Mutating a nanobody against a Thermococcaceae nucleotidyltransferase domain protein

The target was a polymerase beta nucleotidyltransferase domain-containing protein from Thermococcaceae, or possibly one domain of it: MEIEEKIRKALEGHHEIIFAYLHGSFLVTEGFMDIDIAVYVDDSVRDYLEYELSLAVELERMIGKDVDVRVLNDAPPAFRYRAIKGKVILDRDPEVRLNFIERTVWEYLDYEPLERRMREEFLSSIKRV

The starting binder was this nanobody: QVQLVESGGGLVQPGGSLRLSCAASGFSFSQLSVAWFRQAPGKEREGVSWLRRKGGKKTYVDSVKDRFTISRHNANNTVYLQMNMLKPEDTAIYYCAATSYSASYLEEDDFSYWGQGTQVTVSS

Predicted starting complex, target first:
């Protein structure tokens, strides 16, 4: 709770972040927590690797726990799919985020053929609702 | 951009040793987690050894524990996999991979950068 709020406030200061997820096995235990943050950024970010490492260092300094940061813009479909099942902690543009979710589900299903058939059935049920 | 190039593969007799090298350009290995994966013919690619970017913790899959050693040499921006007591079961293409993630367990799709692979063959 308090750590999540510190993260949210830090990310709010980063105007290049369009939306962000807290994901992975976020274990709330005393003293030791692995924190996974996925961010979707605008085109002002030129080097995703340097950005990921720099932001991770900043967040670790603020909260005293290990933080991993991944930019979603170029992440593999399987990774993006895991990330969007996490918790939204920043969302400056819900339409961009929803479009990202749709693209991610489609690309994941193409990457994983069995999941593709299940996704097609799922989308058909949503459209009827 | 980060480029990884493996070398050091070859043919070796059972019980022999090889040292694989992974040279990086475009970024420093000191800032990345690095792993070795391998893919035997007809099998899925599997992780073999990992070196976390933070703390430098080394982990190994049980089948290679005490036989393989991963190490990082920052002066030449190279990661090594020393493979001792090689068995026919170790025959595979070995890949070097890197990521900015530092988590204790890293899945294959957590790795952003991959080498082309180097063949290791252990003939019985």
């Amino acid at each position: 709770m308090e750590i999540e709020e510190k993260i949210r406030k830090a990310l709010e200061g980063h105007h290049e972040i369009i939306f962000a997820y807290l994901h992975g096995s976020f274990l709330v235990t005393e003293g030791f927590m692995d924190i996974d943050i996925a961010v979707y950024v605008d085109d002002s970010v030129r080097d995703y690797l340097e950005y990921e490492l720099s932001l991770a260092v900043e967040l670790e300094r603020m909260i005293g726990k290990d933080v991993d940061v991944r930019v979603l813009n170029d992440a593999p479909p399987a990774f993006r799919y895991r990330a969007i099942k996490g918790k939204v902690i920043l969302d400056r543009d819900p339409e961009v985020r929803l479009n990202f979710i749709e693209r991610t589900v489609w690309e994941y299903l193409d990457y994983e053929p069995l999941e593709r058939r299940m996704r097609e059935e799922f989308l058909s049920s949503i459209k009827r609702v | 951009q980060v480029q990884l190039v493996e070398s050091g593969g070859g043919l070796v007799q059972p019980g022999g040793s090889l040292r694989l090298s992974c040279a990086a350009s475009g970024f420093s290995f000191s800032q990345l987690s690095v792993a070795w994966f391998r893919q035997a013919p007809g099998k899925e690619r599997e992780g073999v050894s990992w070196l976390r970017r933070k703390g430098g913790k080394k982990t190994y899959v049980d089948s290679v524990k005490d036989r393989f050693t991963i190490s990082r040499h920052n002066a030449n921006n190279t990661v090594y996999l020393q493979m001792n007591m090689l068995k026919p079961e170790d025959t595979a293409i070995y890949y070097c991979a890197a990521t900015s993630y530092s988590a204790s367990y890293l899945e294959e799709d957590d790795f952003s950068y991959w080498g082309q692979g180097t063949q290791v063959t252990v003939s019985s």

The site combined a hydrophobic helical patch at target Leu49 and Leu53, the acids Glu50, Glu52, Glu60 and Asp66, and a strand running from Val67 through Asp68 to Arg70. Pro76, Ala78, Phe79 and Arg82 completed it. All three binding loops of the nanobody, CDR1, CDR2 and CDR3, took part. Residues are numbered sequentially along each chain, without an antibody numbering scheme.

All structures and binding effects here were computed, and only experiments could confirm them. Each step added mutations to the reference, meaning the best design so far, and was judged against it.

The first step changed binder Arg52 to Leu, Arg53 to Lys, Ser104 to Ala and Ser112 to Glu. Arg52 had formed a salt bridge with target Asp66, Arg53 had rested on Leu53, Ser104 had grazed Asp34, and Ser112 had hydrogen-bonded to Arg70. The modelled interface deteriorated sharply. The nanobody could no longer be placed reliably, leaving no contacts to show which mutation was responsible.

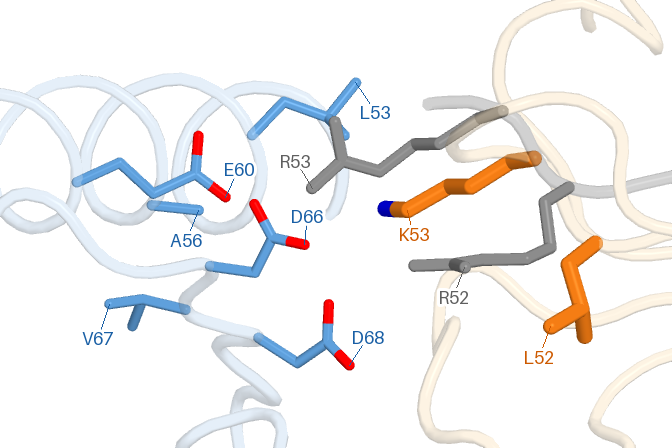
Arg53 to Lys and Arg52 to Leu near target Leu53, Asp66 and Asp68, with old side chains gray, new ones orange and target residues blue. Only one of the repeated predictions is pictured each time, with dashes for its possible hydrogen bonds; a bond that most other predictions lack is treated as absent in the text.

The second step combined Gln31 to Leu, Ser100 to Ala, Ser104 to Leu and Asp110 to Gly. Gln31 and Ser104 had only brushed the target. Ser100 had hydrogen-bonded to target Glu52 and touched Leu53, while Asp110 had made a backbone hydrogen bond to Arg70 and a salt bridge with Arg82. A large deterioration followed, with no dependable pose. Removing polar side chains that served two different parts of the site was a plausible cause.

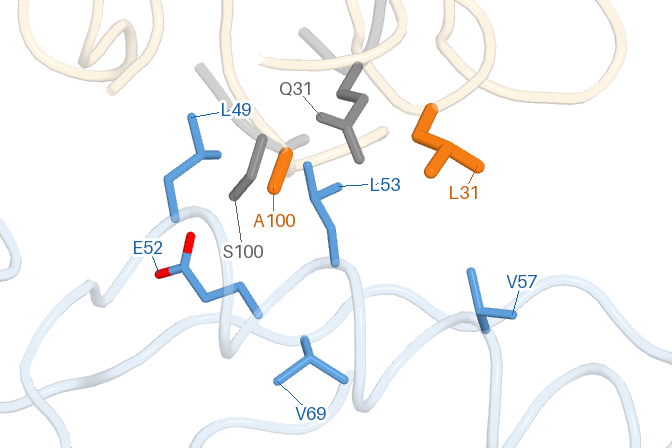
Ser100 to Ala and Gln31 to Leu beside target Leu49, Glu52 and Leu53.

The third step made Phe27 to Met, Tyr101 to Arg, Asp110 to Pro and Tyr113 to Leu. Phe27 had covered target Leu49 and Leu53, and Tyr113 had touched Leu49. Tyr101 had lain against Asp68, Val69, Arg70 and Phe79, and Asp110 had held Arg70 and Arg82. The modelled interface deteriorated severely and its geometry became uncertain. Three aromatic rings were gone, and proline may also have distorted CDR3.

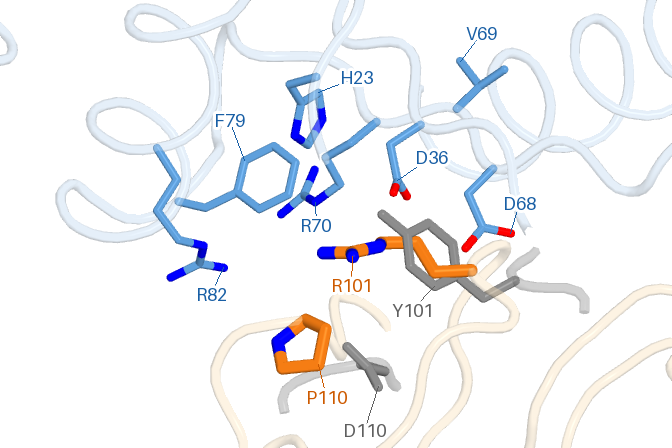
Tyr101 to Arg and Asp110 to Pro near target Asp68, Arg70, Phe79 and Arg82.

The fourth step tried Phe27 to Tyr, Ser100 to Val, Ser102 to Gly and Tyr113 to Phe. The two aromatics had sat on the target's leucine patch, while Ser100 and Ser102 had hydrogen-bonded to Glu52 and Asp68, respectively. The deterioration was again large, and no trustworthy pose emerged. A serine hydroxyl can donate a hydrogen bond to a carboxylate while taking little room, so losing two may have mattered.

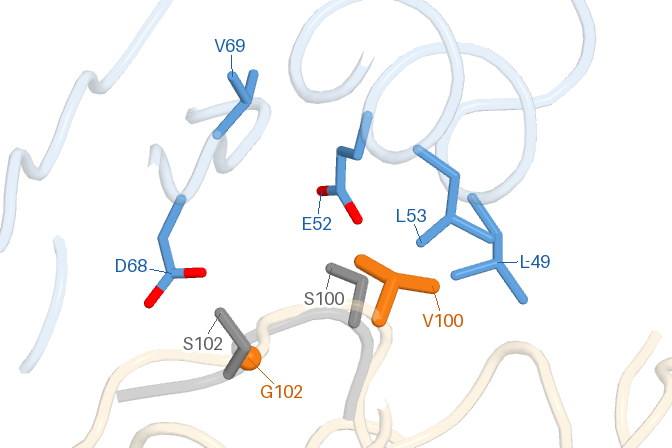
Ser100 to Val and Ser102 to Gly, overlaid on the reference pose, near target Glu52, Leu53 and Asp68.

The fifth step paired Tyr101 to Leu with Tyr105 to Thr. Tyr101 had spanned the target strand and Phe79, whereas Tyr105 had no lasting contact. The modelled interface improved greatly, and this design became the reference. Leu101 packed against target Asp68 alone. Binder Arg53 gained a salt bridge with Asp68, and Arg52 lost its bridge with Asp66. A more compact hydrophobic residue may have let the loops settle better on the strand, although the two mutations were not tested separately.

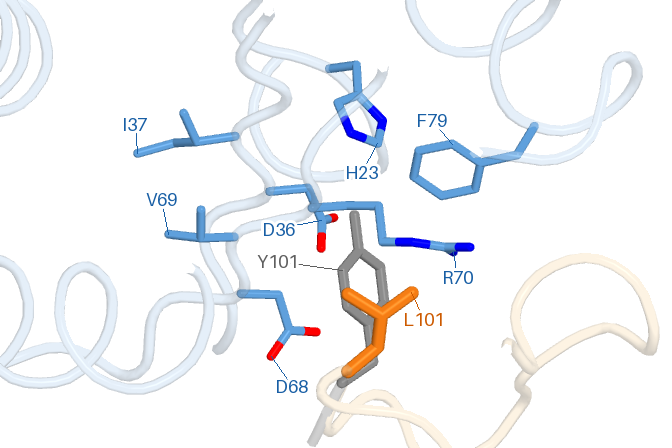
Tyr101 to Leu beside target Asp68, Val69, Arg70 and Phe79.

The sixth step introduced Arg52 to Val, Leu101 to Ile, Asp109 to Thr and Tyr113 to Ile. Arg52 now only grazed target Asp66, Leu101 touched Asp68, and Tyr113 touched Leu49. Asp109 lay against Ala78 and paired with Arg82. The modelled interface deteriorated markedly. Ile101 reached Asp68 and Arg70, and Thr109 hydrogen-bonded to Arg70 and Arg82, but Val52 made no steady contact, Ile113 hardly reached Leu49, and binder Ser112 lost its bond to Arg70. The new contacts apparently could not replace a salt bridge and aromatic packing.

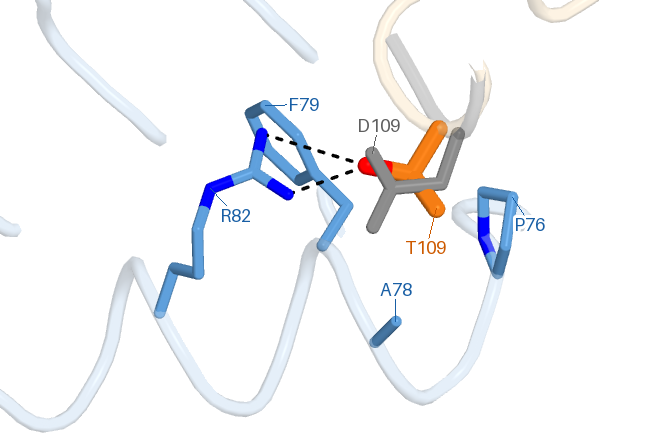
Asp109 to Thr near target Pro76, Ala78, Phe79 and Arg82.

The seventh step changed Val34 to Thr, Gly55 to Asp, Lys58 to Thr and Thr105 to Glu, all at binder positions without a steady target contact. The modelled interface was essentially unchanged, and the reference stayed. The new residues did not engage the target either, which probably explains why the shift toward negative charge was tolerated.

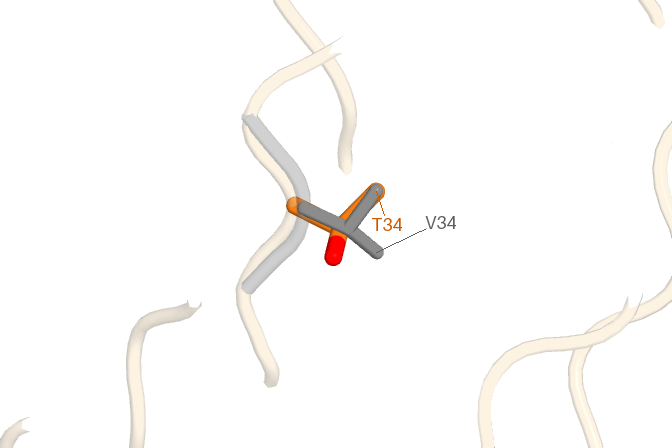
Val34 to Thr, with no target residue close enough to draw.

The eighth step applied just Val34 to Thr in CDR1 and Lys58 to Thr in CDR2, both outside the contact surface. The modelled interface held level, and neither mutation was kept. Both threonines stayed clear of the target, and a new contact between binder Phe27 and target Glu50 brought no evident benefit.

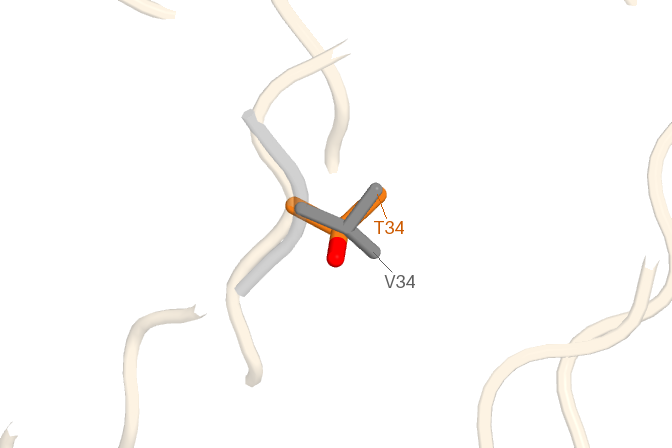
Val34 to Thr in the binder, with no target residue in drawing range.

The ninth step combined Gln31 to Arg with Gly55 to Asp. Gln31 had skimmed target Leu53, and Gly55 had no partner. The modelled interface improved, and both mutations entered the reference. Arg31 formed a salt bridge with target Glu50 and packed against Leu53, which suits a side chain with a hydrocarbon stem and a positive tip. It probably supplied the gain, since Asp55 made no contact and had shown no effect in the seventh step.

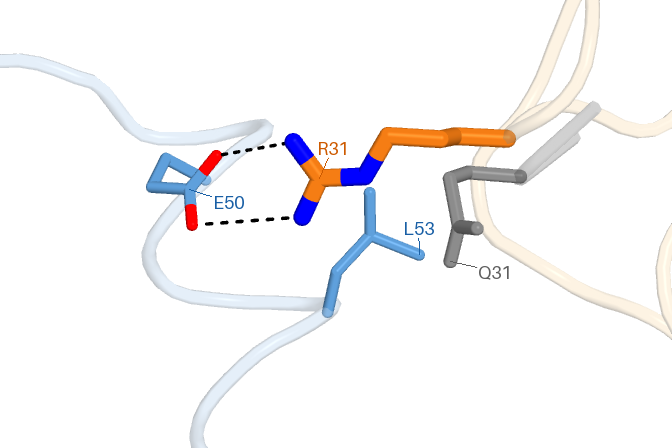
Gln31 to Arg beside target Glu50 and Leu53.

The tenth step returned Arg31 to Gln and changed Leu101 to Ser. Arg31 had engaged target Glu50 and Leu53, and Leu101 had leaned on Asp68. The result was a steep deterioration of the modelled interface. Gln31 kept Leu53 but lacked the salt bridge, and Ser101 hydrogen-bonded to Asp68. Binder Arg53 also left Leu53 and Asp109 left Phe79, suggesting that the disturbance spread beyond the mutated positions.

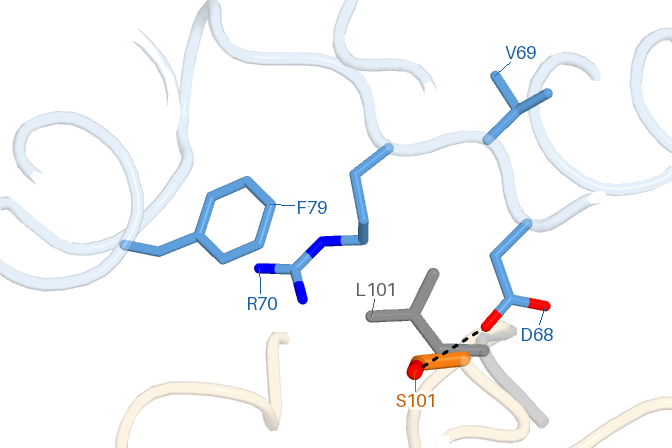
Leu101 to Ser near target Asp68, Val69, Arg70 and Phe79.

The eleventh step made Ser100 to Asp and Leu101 to Thr. Ser100 had hydrogen-bonded to target Glu52 and nestled against it and Leu53, while Leu101 had touched Asp68. The modelled interface deteriorated heavily, with no reliable placement of the binder. Putting a carboxylate where a hydroxyl had faced Glu52 would be expected to cause repulsion, though Thr101 may have contributed.

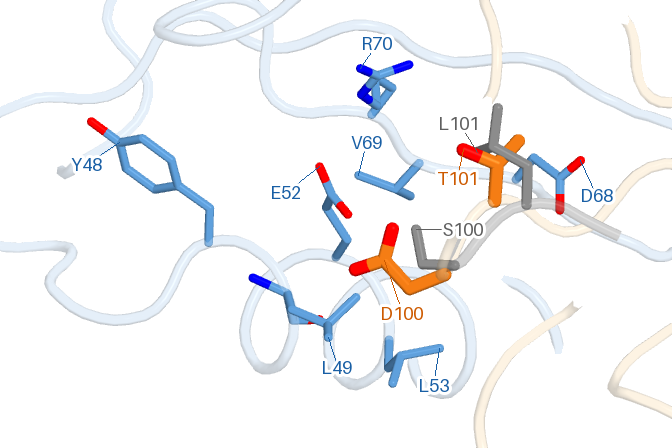
Ser100 to Asp and Leu101 to Thr, overlaid on the reference pose, near target Glu52, Leu53 and Asp68.

The twelfth step tested Ser104 to Asp and Asp109 to Asn. Ser104 had brushed target Asp34. Asp109 had contacted Ala78 and Phe79, hydrogen-bonded to the Phe79 backbone and paired with Arg82. The modelled interface fared about the same, so the reference stood. Asp104 had no stable contact, and Asn109 lay against Pro76 and Ala78. The salt bridge from position 109 thus seemed dispensable here, which cautions against blaming its loss alone for the sixth step.

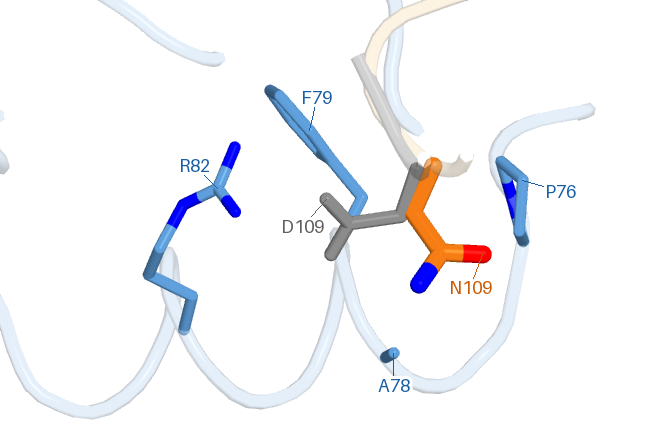
Asp109 to Asn beside target Pro76, Ala78, Phe79 and Arg82.

The thirteenth step joined Lys54 to Asp with Leu101 to Ile. Lys54 had bridged target Glu60 and Asp66, and Leu101 had rested on Asp68. The modelled interface deteriorated greatly. Ile101 still touched Asp68, but Asp54 engaged neither acid. Reversing a charge opposite two carboxylates was the likeliest cause, although Ile101 had also appeared in the sixth step and could not be cleared.

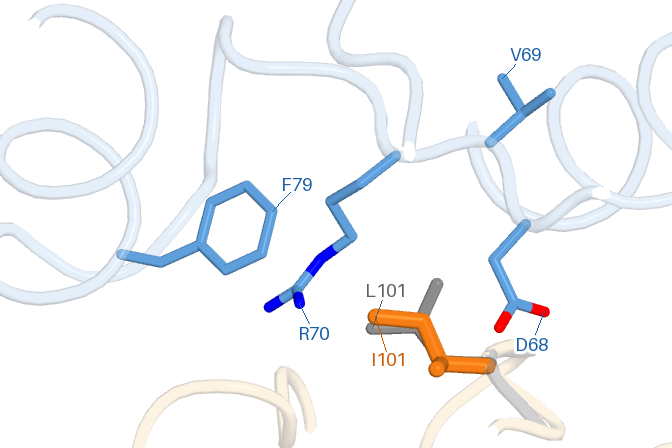
Leu101 to Ile near target Asp68, Val69, Arg70 and Phe79.

The fourteenth step brought Phe29 to Leu, Ala103 to Gly, Glu107 to Arg and Asp110 to Glu. Phe29 had no steady contact, and Glu107 no longer held its initial salt bridge with target Arg82. Ala103 had a backbone hydrogen bond to Asp68, and Asp110 had bound Arg70 and Arg82. The modelled interface improved, and all four mutations were carried forward. Leu29 stayed off the target, and Gly103 kept the backbone bond. Glu110 retained both partners and added packing against Phe79, perhaps through its longer reach. Arg107 lay against Arg82 despite their like charges, as arginines sometimes do. No single mutation could be credited.

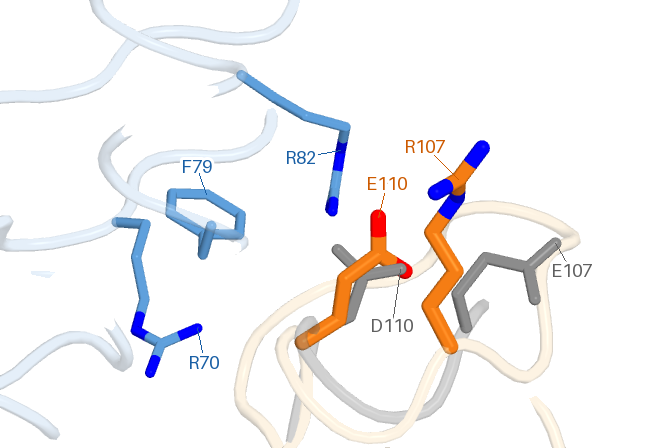
Asp110 to Glu and Glu107 to Arg beside target Arg70, Phe79 and Arg82.

The fifteenth step changed Phe27 to Met, Arg31 to Trp, Asp109 to Met and Ser112 to Tyr. Phe27 had covered the target's leucine patch, and Arg31 had held Glu50 and Leu53. Asp109 had contacted Arg70, Pro76, Ala78, Phe79 and Arg82, and Ser112 had bonded to Arg70. A pronounced deterioration of the modelled interface followed. Met27 and Tyr112 kept their partners, but Trp31 scarcely met Leu53, Met109 touched only Ala78 and Arg82, and binder Glu110 lost its backbone bond to Arg70. Hydrophobic bulk seemed a poor substitute for the polar contacts.

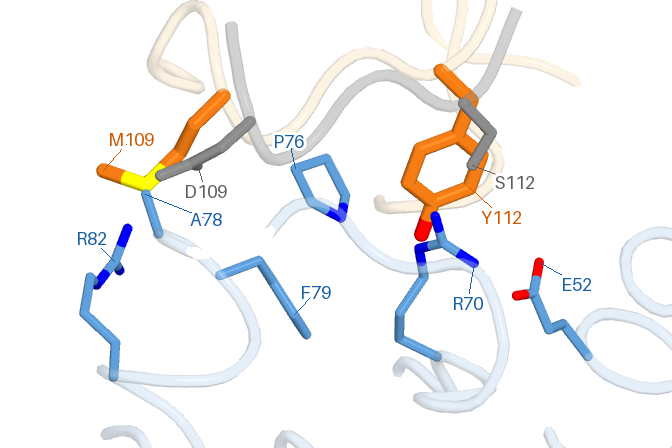
Asp109 to Met and Ser112 to Tyr near target Arg70, Ala78, Phe79 and Arg82.

The sixteenth step paired Leu101 to Ser with Arg107 to Glu. The old residues had packed against target Asp68 and Arg82, respectively. The modelled interface deteriorated. Ser101 hydrogen-bonded to Asp68, and Glu107 found no stable partner despite having the opposite charge to Arg82. Binder Glu110 gained a salt bridge with Arg70, while Asp109 lost Pro76. As in the tenth step, a hydrogen bond at position 101 may have been worth less than leucine's packing.

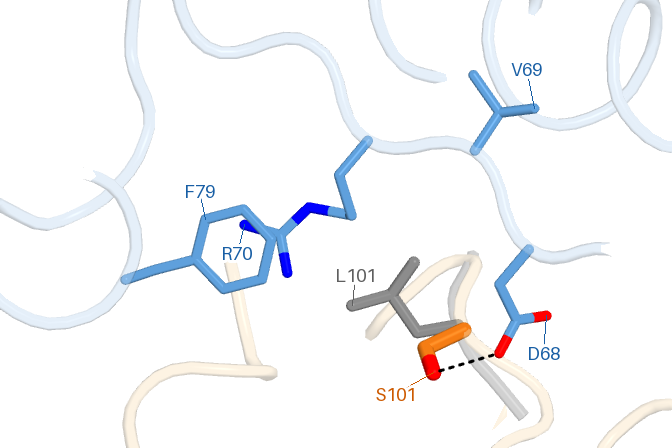
Leu101 to Ser with target Asp68, Val69, Arg70 and Phe79.

The seventeenth step made Arg53 to Thr and Gly103 to Asp. Binder Arg53 had touched target Leu53 and paired with Asp68, to which Gly103 made a backbone bond. Here too the modelled interface deteriorated. Thr53 lost both contacts, and Asp103 kept the backbone bond but sat near target Asp34. Binder Glu110 also lost its backbone bond to Arg70 and its contact with Phe79. Both the missing salt bridge and repulsion between acids were plausible causes.

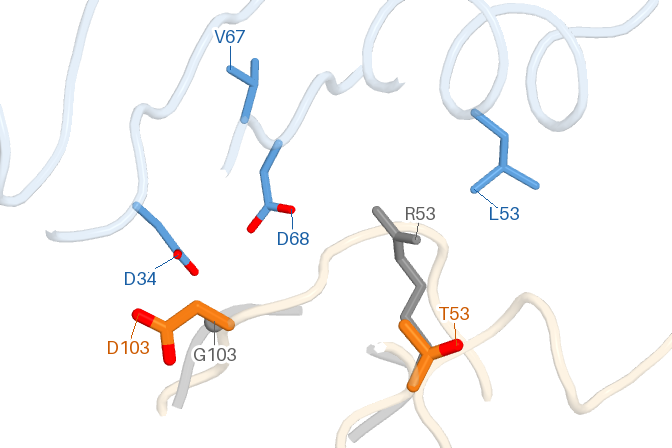
Gly103 to Asp and Arg53 to Thr near target Asp34, Leu53 and Asp68.

The eighteenth step tried Ser102 to Thr and Gly103 to His. Both old residues had made backbone hydrogen bonds to target Asp68, and Ser102 had added one from its side chain. The modelled interface showed no real change, and the reference was retained. Thr102 preserved serine's bonds. His103 kept the backbone bond, packed against target Asp34, Ile35 and Asp68, and hydrogen-bonded to Asp36 and Asp68. Why these additions brought no gain was not apparent from the contacts.

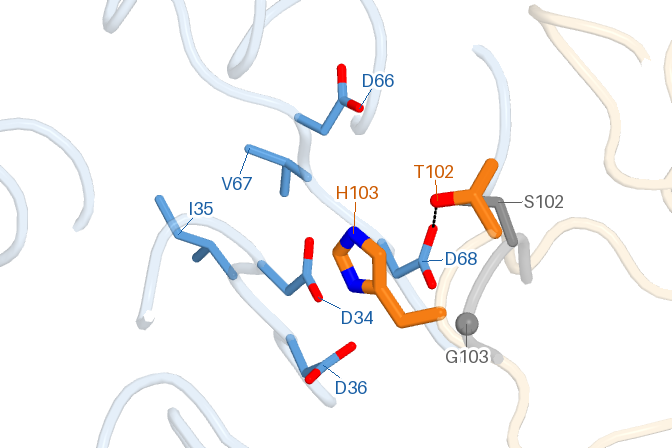
Gly103 to His and Ser102 to Thr beside target Asp34, Ile35, Asp36 and Asp68.

The best design overall came from the fourteenth step, with a confidently modelled interface that was greatly improved over the start. It carried Phe29 to Leu, Gln31 to Arg, Gly55 to Asp, Tyr101 to Leu, Ala103 to Gly, Tyr105 to Thr, Glu107 to Arg and Asp110 to Glu.

Its sequence was: QVQLVESGGGLVQPGGSLRLSCAASGFSLSRLSVAWFRQAPGKEREGVSWLRRKDGKKTYVDSVKDRFTISRHNANNTVYLQMNMLKPEDTAIYYCAATSLSGSTLREDEFSYWGQGTQVTVSS

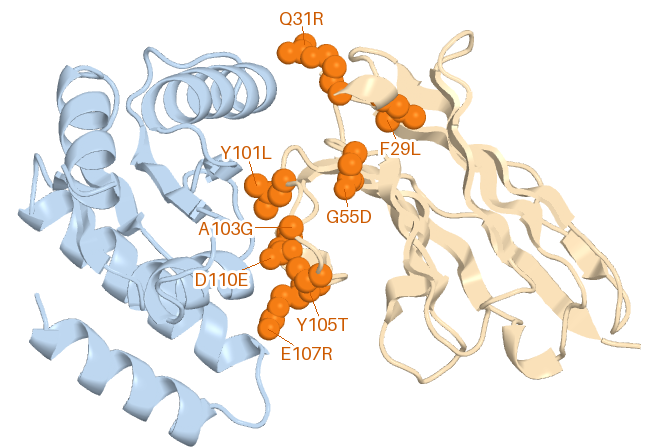
The whole final complex, with the target pale blue, the binder pale orange and side chains that differ from the start as orange spheres.

The predictions favored a binder that met the target's acids with long positive side chains: Arg31 for Glu50, Arg53 for Asp68, and Lys54 for Glu60 and Asp66. Hydrophobic Phe27, Leu32 and Tyr113 covered the target's leucine patch. In CDR3, the favored pattern was a small hydroxyl at 100 for target Glu52, leucine at 101, and serine or threonine at 102 for Asp68. Every design that replaced Leu101 fared worse, though each had other mutations too. Further along, an acid at 110 and Ser112 served target Arg82 and Arg70, while position 109 accepted aspartate or asparagine.

The predictions disfavored designs with acids at binder positions 54, 100 or 103, which faced target carboxylates, and those that traded several polar contacts for hydrophobic side chains. Because mutations came in groups, these preferences remain inferences, but they pointed toward matched charges and well-fitted side chains more than toward simply adding contacts.